Nanobody substitutions against a DUF357 domain protein

The target is a DUF357 domain-containing protein from a Micrarchaeota archaeon, and the sequence used may be a single domain of it.

Target sequence: MQKSRAEKSLKKLYSRIDDSKSLGHHSRYPDVFNLAMQYAGDAAYYFKKEDYFSSFGCSDYAYGLLDALLILEGKKGDFPE

The site is a helical surface, formed by one stretch of the target from Glu7 to His26 and another from Phe33 to Lys48. The binder is a 124-residue nanobody that reaches it with all three binding loops, CDR1, CDR2 and CDR3.

Starting nanobody: QVQLQESGGGLVQAGDSLRLSCAASGRTFSINEMGWFRQAPGKEREFVAGIDWFGIITHYADFVKGRFTISRDNVKNTVYLQMNSLKPEDTAVYYCAAAREFSFELTVETVDYWGQGTQVTVSS

Computed backbone of the complex, before any changes:
């Protein structure tokens, strides 16, 4: 159960990372993007360690950071999930 | 565009090891998953191994059974497949694959970019 939720969260995060990369957020908002990538790496690390609680927490935080960039640019409606 | 170039294939004997390399070039920042597929004559292309952007989350086909290890060097934009305890059944063309999205189940349909392939032949 926890593994499946962590997997789903990671898949959503990687999809949002792709969205952000395609919009050039890594260049326009490097501090926020790099922080999100740091937490994404942590999420992957904890997932591999089977610490699905920590993986989910890191993944959710990274997702929120990237979502904020979509909101700032008025693009949230283009990428609802 | 992303270009993938495999290397390291060849003819070996059963029980030997080989290390395949796949160098990625172009817009490699857009890639979230890389991996390896193989195709033997007369068979469908099948998944071998996959690895995420960070080089942390790895997945293997059941037939690998611990014999192969995938790894990634993001500085060189290169993915490796260490193949140990090779069997004649491993004879195939090995293709590097890359996808924009990470899915835990890299499939022919989810791959965005393919390499040209490198031949691995394992003799008895």
């Amino acid at each position: 159960m926890q593994k499946s939720r962590a997997e789903k969260s990671l898949k959503k995060l990687y999809s949002r990372i792709d969205d952000s990369k395609s919009l050039g957020h890594h260049s326009r908002y490097p501090d926020v993007f790099n922080l999100a990538m740091q937490y994404a790496g942590d999420a992957a690390y904890y997932f591999k360690k089977e610490d699905y609680f920590s993986s989910f927490g890191c993944s959710d935080y990274a997702y929120g950071l990237l979502d904020a960039l979509l909101i700032l640019e008025g693009k949230k409606g283009d990428f609802p999930e | 565009q992303v270009q993938l170039q495999e290397s390291g294939g060849g003819l070996v004997q059963a029980g030997d090891s080989l290390r395949l390399s796949c160098a990625a070039s172009g817009r490699t920042f857009s890639i979230n998953e890389m991996g390896w597929f193989r195709q033997a004559p007369g068979k469908e292309r099948e998944f071998v191994a996959g690895i995420d952007w960070f080089g942390i989350i790895t997945h293997y086909a059941d037939f690998v059974k611990g014999r192969f290890t995938i790894s990634r060097d993001n500085v060189k934009n290169t993915v490796y497949l260490q193949m140990n305890s090779l069997k004649p059944e491993d004879t195939a063309v090995y293709y590097c694959a890359a996808a924009r999205e990470f899915s835990f189940e890299l499939t022919v349909e989810t791959v965005d970019y393919w390499g040209q392939g490198t031949q691995v032949t394992v003799s008895s």

Residues are numbered sequentially along each chain, with no antibody numbering scheme. Nothing here is measured in a lab: every structure and every outcome is a computer prediction. Each variant is built on and compared with the reference, meaning the best design so far, which at first is the starting nanobody.

1. The binder's Ile56, in CDR2, lies against the target's Ala44, Tyr45 and Lys48, and its backbone hydrogen-bonds to Lys48. Would the I56D variant be predicted to bind less well than the reference? Result: Yes, much less well, and its position on the target is uncertain. Aspartate might seem a good partner for a lysine, but the loss of nonpolar contact and the cost of partly burying a charge probably outweigh any attraction.

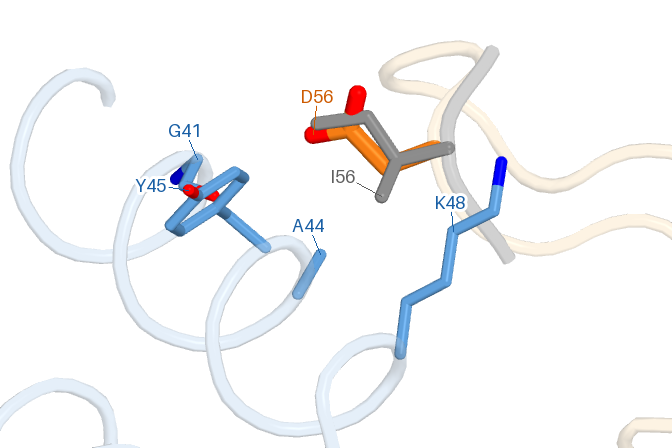
The I56D substitution beside the target's Ala44, Tyr45 and Lys48, with the old side chain gray, the new one orange and target residues blue. The close-ups each come from a single predicted structure, whose polar contacts are dashed; some don't hold up in repeat predictions, and the text doesn't count them.

2. Next in CDR2, the binder's Ile57 rests on the target's Ala44 and Phe47. Does I57Q clear the bar of matching the reference in predicted binding? Result: No, it falls far short, with no reliable binding arrangement. Those target side chains offer glutamine's amide no hydrogen-bond partner, so a polar group is likely a poor fit here.

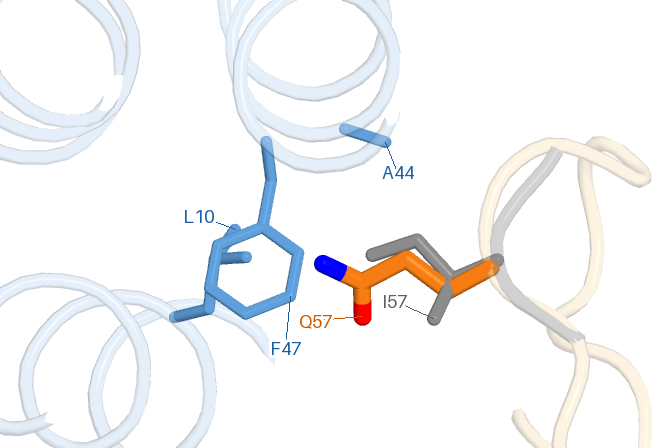
I57Q laid onto the reference's pose, near the target's Leu10, Ala44 and Phe47.

3. In CDR3, the binder's Phe102 sits against the target's Tyr14. Is the F102L variant expected to bind worse? Result: Yes, worse. Leucine still touches Tyr14, so the contact partners alone do not explain the drop. A flat aromatic ring may cover the tyrosine better than a smaller, branched side chain can.

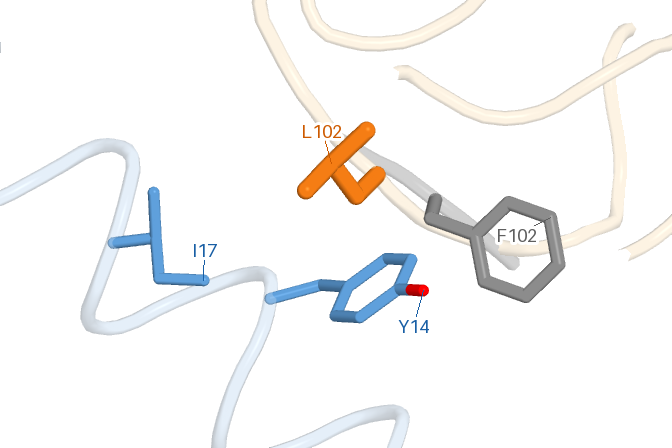
F102L next to the target's Tyr14 and Ile17.

4. The binder's Phe29, in CDR1, nestles against the target's Lys21, His26 and Phe33, with a backbone hydrogen bond to Lys21. Is F29W bad news for predicted binding? Result: Yes, it is bad news. Tryptophan keeps the packing and hydrogen bond with Lys21 and picks up Ser22, but loses His26 and Phe33. The larger ring seems unable to settle where phenylalanine does.

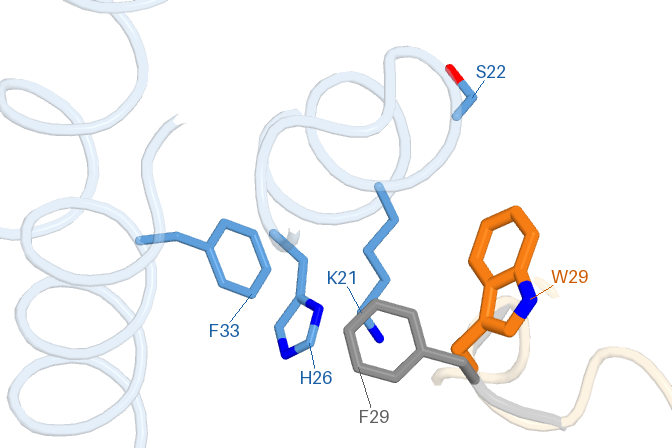
F29W among the target's Lys21, Ser22, His26 and Phe33.

5. The binder's Phe104, in CDR3, contacts the target's Glu7, Leu10, Lys11 and Phe47. Relative to the reference, would F104L be expected to raise or lower binding? Result: Lower it, most likely, and the model cannot place this variant with confidence. Leucine is also hydrophobic, which suggests that the size and shape of the ring matter in this spot.

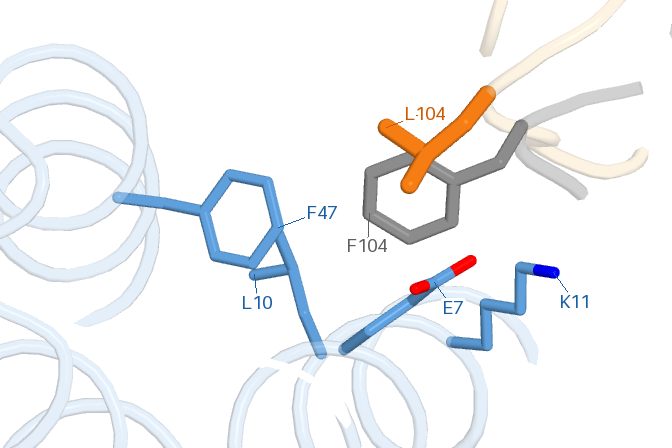
F104L with the target's Glu7, Leu10, Lys11 and Phe47.

6. The binder's Phe54, in CDR2, fits against the target's Tyr14, Met37, Ala40 and Gly41. Would the F54I variant be predicted to bind less well than the reference? Result: Yes, by a wide margin, and no dependable pose emerges. Alanine and glycine leave room on a helix surface for a ring to lie close. Isoleucine, shorter and branched near the backbone, probably cannot fill that space.

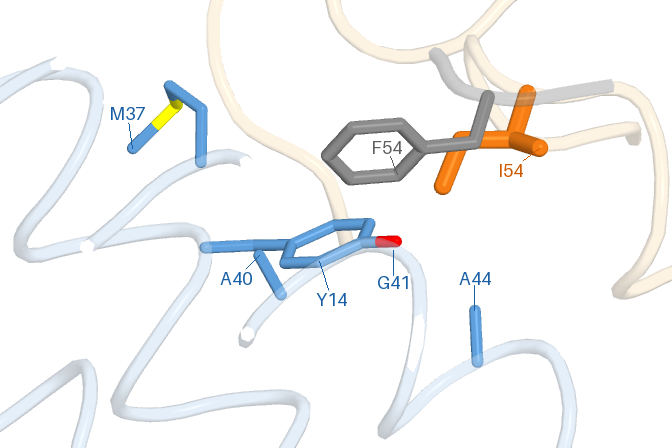
F54I with the target's Tyr14, Met37, Ala40, Gly41 and Ala44.

7. Also in CDR2, the binder's Asp52 touches the target's Tyr14 and hydrogen-bonds to it. Is D52I predicted to bind at least as well as the reference? Result: No, it falls well below, and how it would sit on the target is unclear. An isoleucine side chain cannot form hydrogen bonds, so the likely cost is leaving the tyrosine without its polar partner.

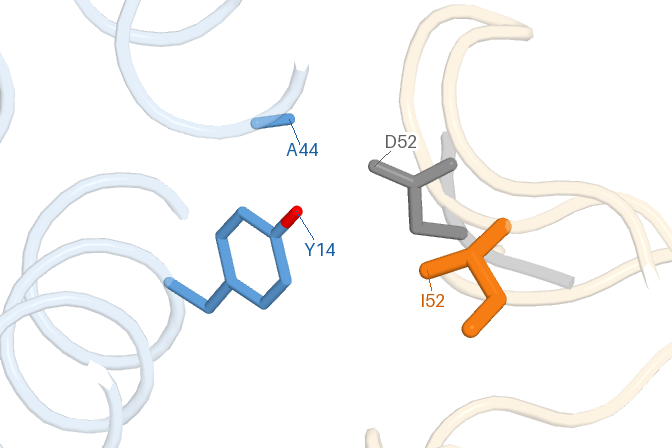
D52I near the target's Tyr14 and Ala44.

8. F104S puts a small polar side chain where the binder's Phe104 meets the target's Glu7, Leu10, Lys11 and Phe47. Is this variant expected to bind worse? Result: Yes, worse, with no trustworthy placement. Serine presumably leaves Leu10 and Phe47 uncovered. Leucine at this position also loses ground, so polarity alone is unlikely to be the explanation.

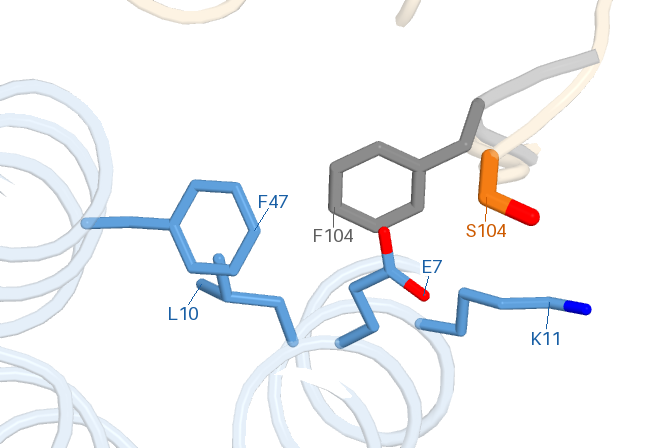
F104S overlaid on the reference's pose, beside the target's Glu7, Leu10, Lys11 and Phe47.

9. F104P replaces the same binder phenylalanine, which spans the target's Glu7, Leu10, Lys11 and Phe47, with proline. Is that bad news for modelled binding? Result: Yes, very bad news, and the pose is again uncertain. Proline removes the aromatic ring and also restricts the backbone. A distorted CDR3 could explain why it fares worse than leucine or serine.

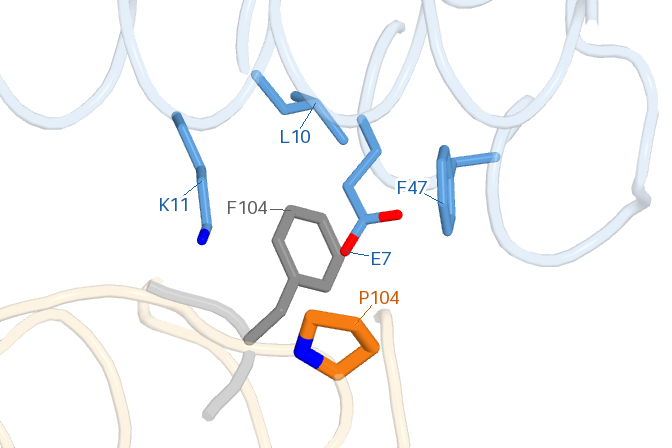
F104P facing the target's Glu7, Leu10, Lys11 and Phe47.

10. The binder's Ser30, in CDR1, only grazes the target's Asp18 and Lys21. Would S30M be expected to raise or lower binding? Result: Raise it, most likely. Methionine lies against the target's Lys21 and Ser22. In CDR3, the binder's Arg100, already salt-bridged to the target's Asp18, now also packs against it and hydrogen-bonds to Ser22, while the binder's Glu101 gains contact with the target's Ser15. The longer, flexible side chain appears to reach surface that serine leaves unused, and may help CDR3 settle. This variant becomes the reference.

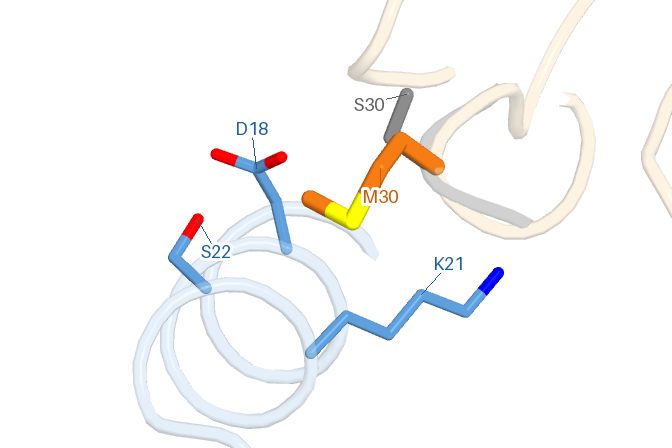
S30M alongside the target's Asp18, Lys21 and Ser22.

11. In the new reference, the binder's Phe104 still touches the target's Glu7, Leu10, Lys11 and Phe47. Would adding F104W be predicted to make it bind less well? Result: Yes, far less well. Tryptophan keeps the same partners, but packing is lost elsewhere: between the binder's Asn32 and the target's Tyr14, and from the binder's Arg100 and Glu101 to the target's Asp18 and Ser15. The bulkier ring may shift the nanobody out of its fit. With smaller residues also doing worse, this spot seems sized for phenylalanine.

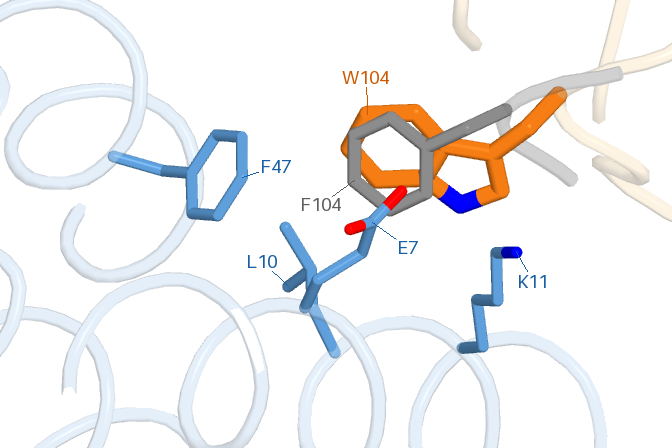
F104W against the target's Glu7, Leu10, Lys11 and Phe47.

12. The binder's Asn32, in CDR1, rests on the target's Tyr14 and hydrogen-bonds to Lys21. Does N32I at least equal the reference in computed binding? Result: No, it falls far short. Isoleucine keeps the Tyr14 contact but loses the hydrogen bond. The binder's Phe29 also comes away from the target's His26 and Phe33, and its Met30 from Lys21. The asparagine probably helps hold this whole loop against the target.

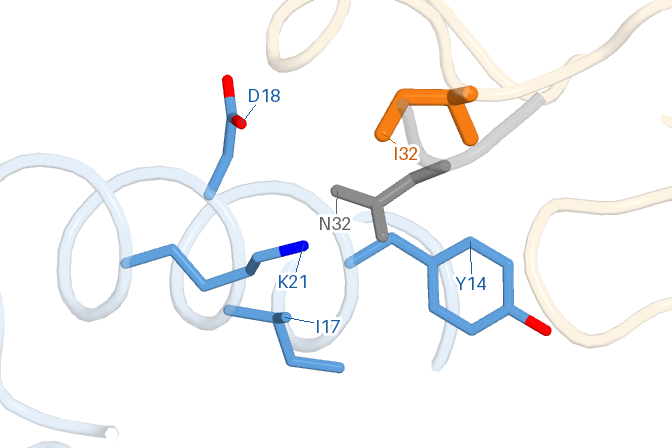
N32I with the target's Tyr14, Ile17, Asp18 and Lys21.

13. The binder's Ile56 lies on the target's Ala44, Tyr45 and Lys48. Is the I56L variant expected to bind worse than the reference? Result: No, better. Leucine touches the same residues, so the contacts give no clear reason. It stays nonpolar, unlike the earlier aspartate, and branching farther from the backbone may let it sit more snugly. The reference now carries S30M/I56L.

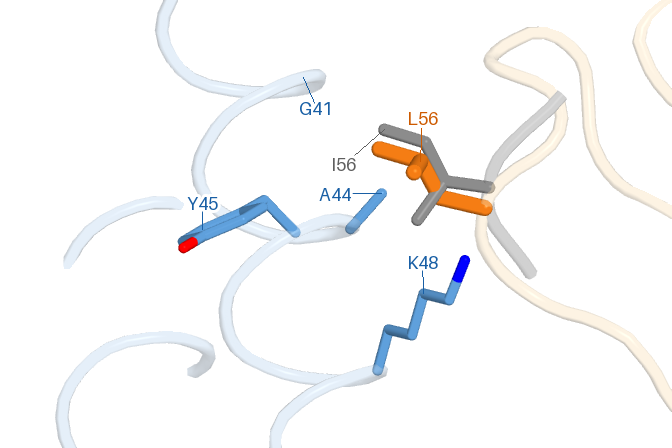
I56L beside the target's Gly41, Ala44, Tyr45 and Lys48.

14. The binder's Ile57 leans on the target's Ala44 and Phe47. Is I57L bad news for predicted binding? Result: No, it is good news. Leucine keeps both partners and also reaches the target's Leu10. Together with the glutamine result, this suggests a hydrophobic patch that rewards fuller nonpolar coverage. The reference becomes S30M/I56L/I57L.

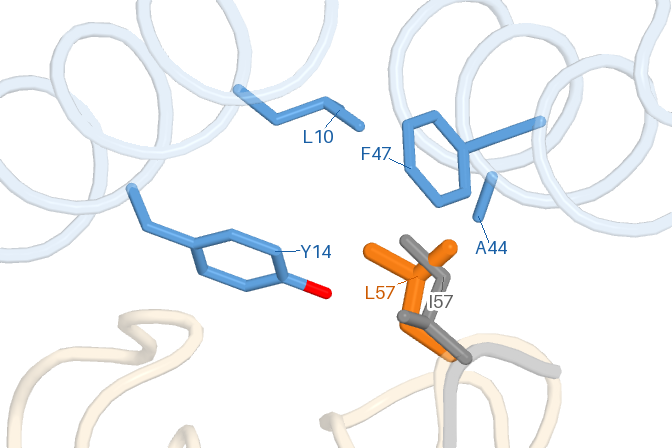
I57L near the target's Leu10, Tyr14, Ala44 and Phe47.

15. The binder's Ile31, in CDR1, makes only glancing contact with the target's Lys21. Relative to the reference, would I31G be expected to raise or lower binding? Result: Lower it, most likely by a lot. Glycine has no lasting contact with the target. The binder's Phe29 loses its backbone hydrogen bond to the target's Lys21 and its contact with Phe33, and the binder's Met30 leaves the target's Ser22. A new contact from the binder's Leu57 to the target's Lys48 does not make up for this. Isoleucine probably supports the shape of CDR1, which flexible glycine would loosen.

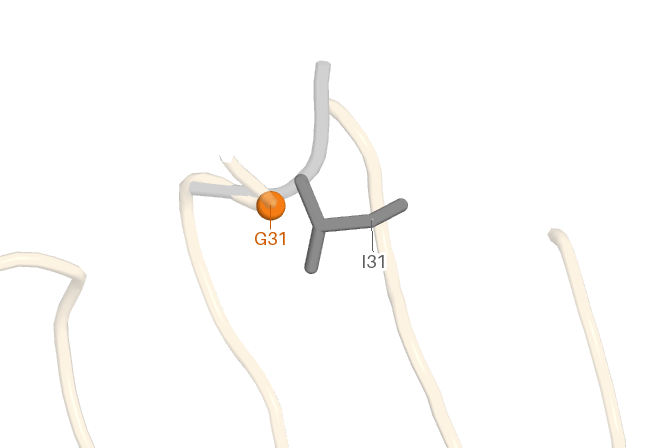
I31G, with no target residue close enough to be drawn.

16. The binder's Arg100, in CDR3, packs against the target's Asp18, forms a salt bridge with it and hydrogen-bonds to Ser22. Would the R100G variant be predicted to bind less well than the reference? Result: Yes, much less well. Glycine hardly reaches Asp18, and the binder's Met30, Trp53 and Leu57 lose their contacts with the target's Ser22, Tyr14 and Leu10, respectively. The loss of a charged anchor and a floppier loop may both contribute.

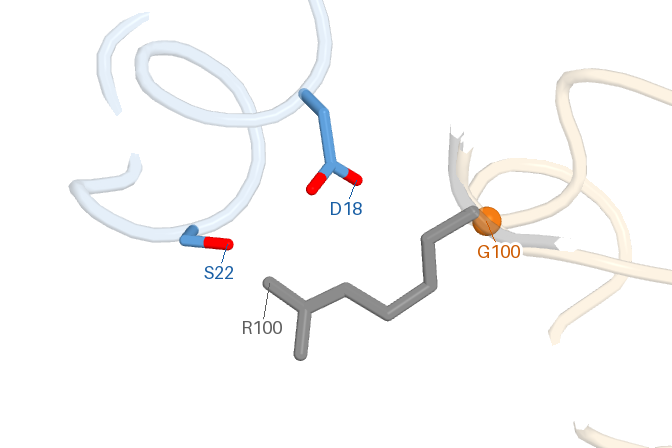
R100G by the target's Asp18 and Ser22.

17. The binder's Glu101, in CDR3, hydrogen-bonds to the target's Ser15 and touches both Ser15 and Asp18, which brings two negative charges close together. Is E101I predicted to bind at least as well as the reference? Result: Yes, it roughly matches it. Isoleucine lies against the target's Tyr14, Ser15 and Asp18. Added packing and relief from charge repulsion may about cancel the lost hydrogen bond. With no clear gain, the reference keeps Glu101.

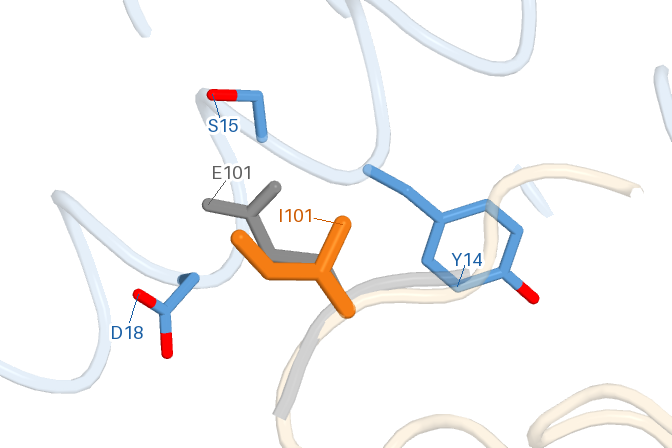
E101I with the target's Tyr14, Ser15 and Asp18.

The best design overall is S30M/I56L/I57L. It is predicted to bind far better than the starting nanobody, and its interface is modelled with confidence.

Final nanobody: QVQLQESGGGLVQAGDSLRLSCAASGRTFMINEMGWFRQAPGKEREFVAGIDWFGLLTHYADFVKGRFTISRDNVKNTVYLQMNSLKPEDTAVYYCAAAREFSFELTVETVDYWGQGTQVTVSS

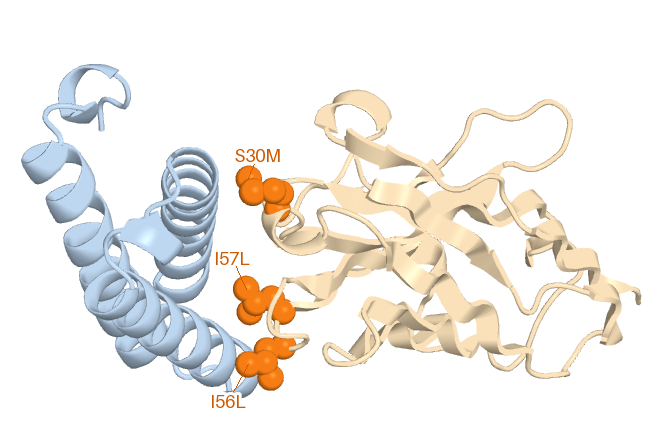
The whole final complex, with the target pale blue, the binder pale orange and the side chains changed by S30M/I56L/I57L as orange spheres.

What does this target want from a binder? The predictions favor close packing around the target's Tyr14, which meets the binder's Asn32, Asp52, Trp53, Phe54 and Phe102. They favor phenylalanine at binder positions 29, 54, 102 and 104, where every replacement tried does worse, whether smaller or larger. Leucine is preferred at binder positions 56 and 57, covering the target's Leu10, Ala44, Tyr45, Phe47 and Lys48, and methionine at position 30, reaching the target's Lys21 and Ser22.

The predictions also favor keeping specific polar pairs: the binder's Asp52 with the target's Tyr14, its Asn32 with the target's Lys21, and its Arg100 with the target's Asp18 and Ser22. Binder position 101 accepts either glutamate or isoleucine. The changes to avoid in the binder are charged or polar side chains like those tried at 56 and 57, isoleucine in place of the hydrogen-bonding residues at 32 and 52, proline or tryptophan at 104, and glycine at 100 or 31, even though residue 31 scarcely meets the target.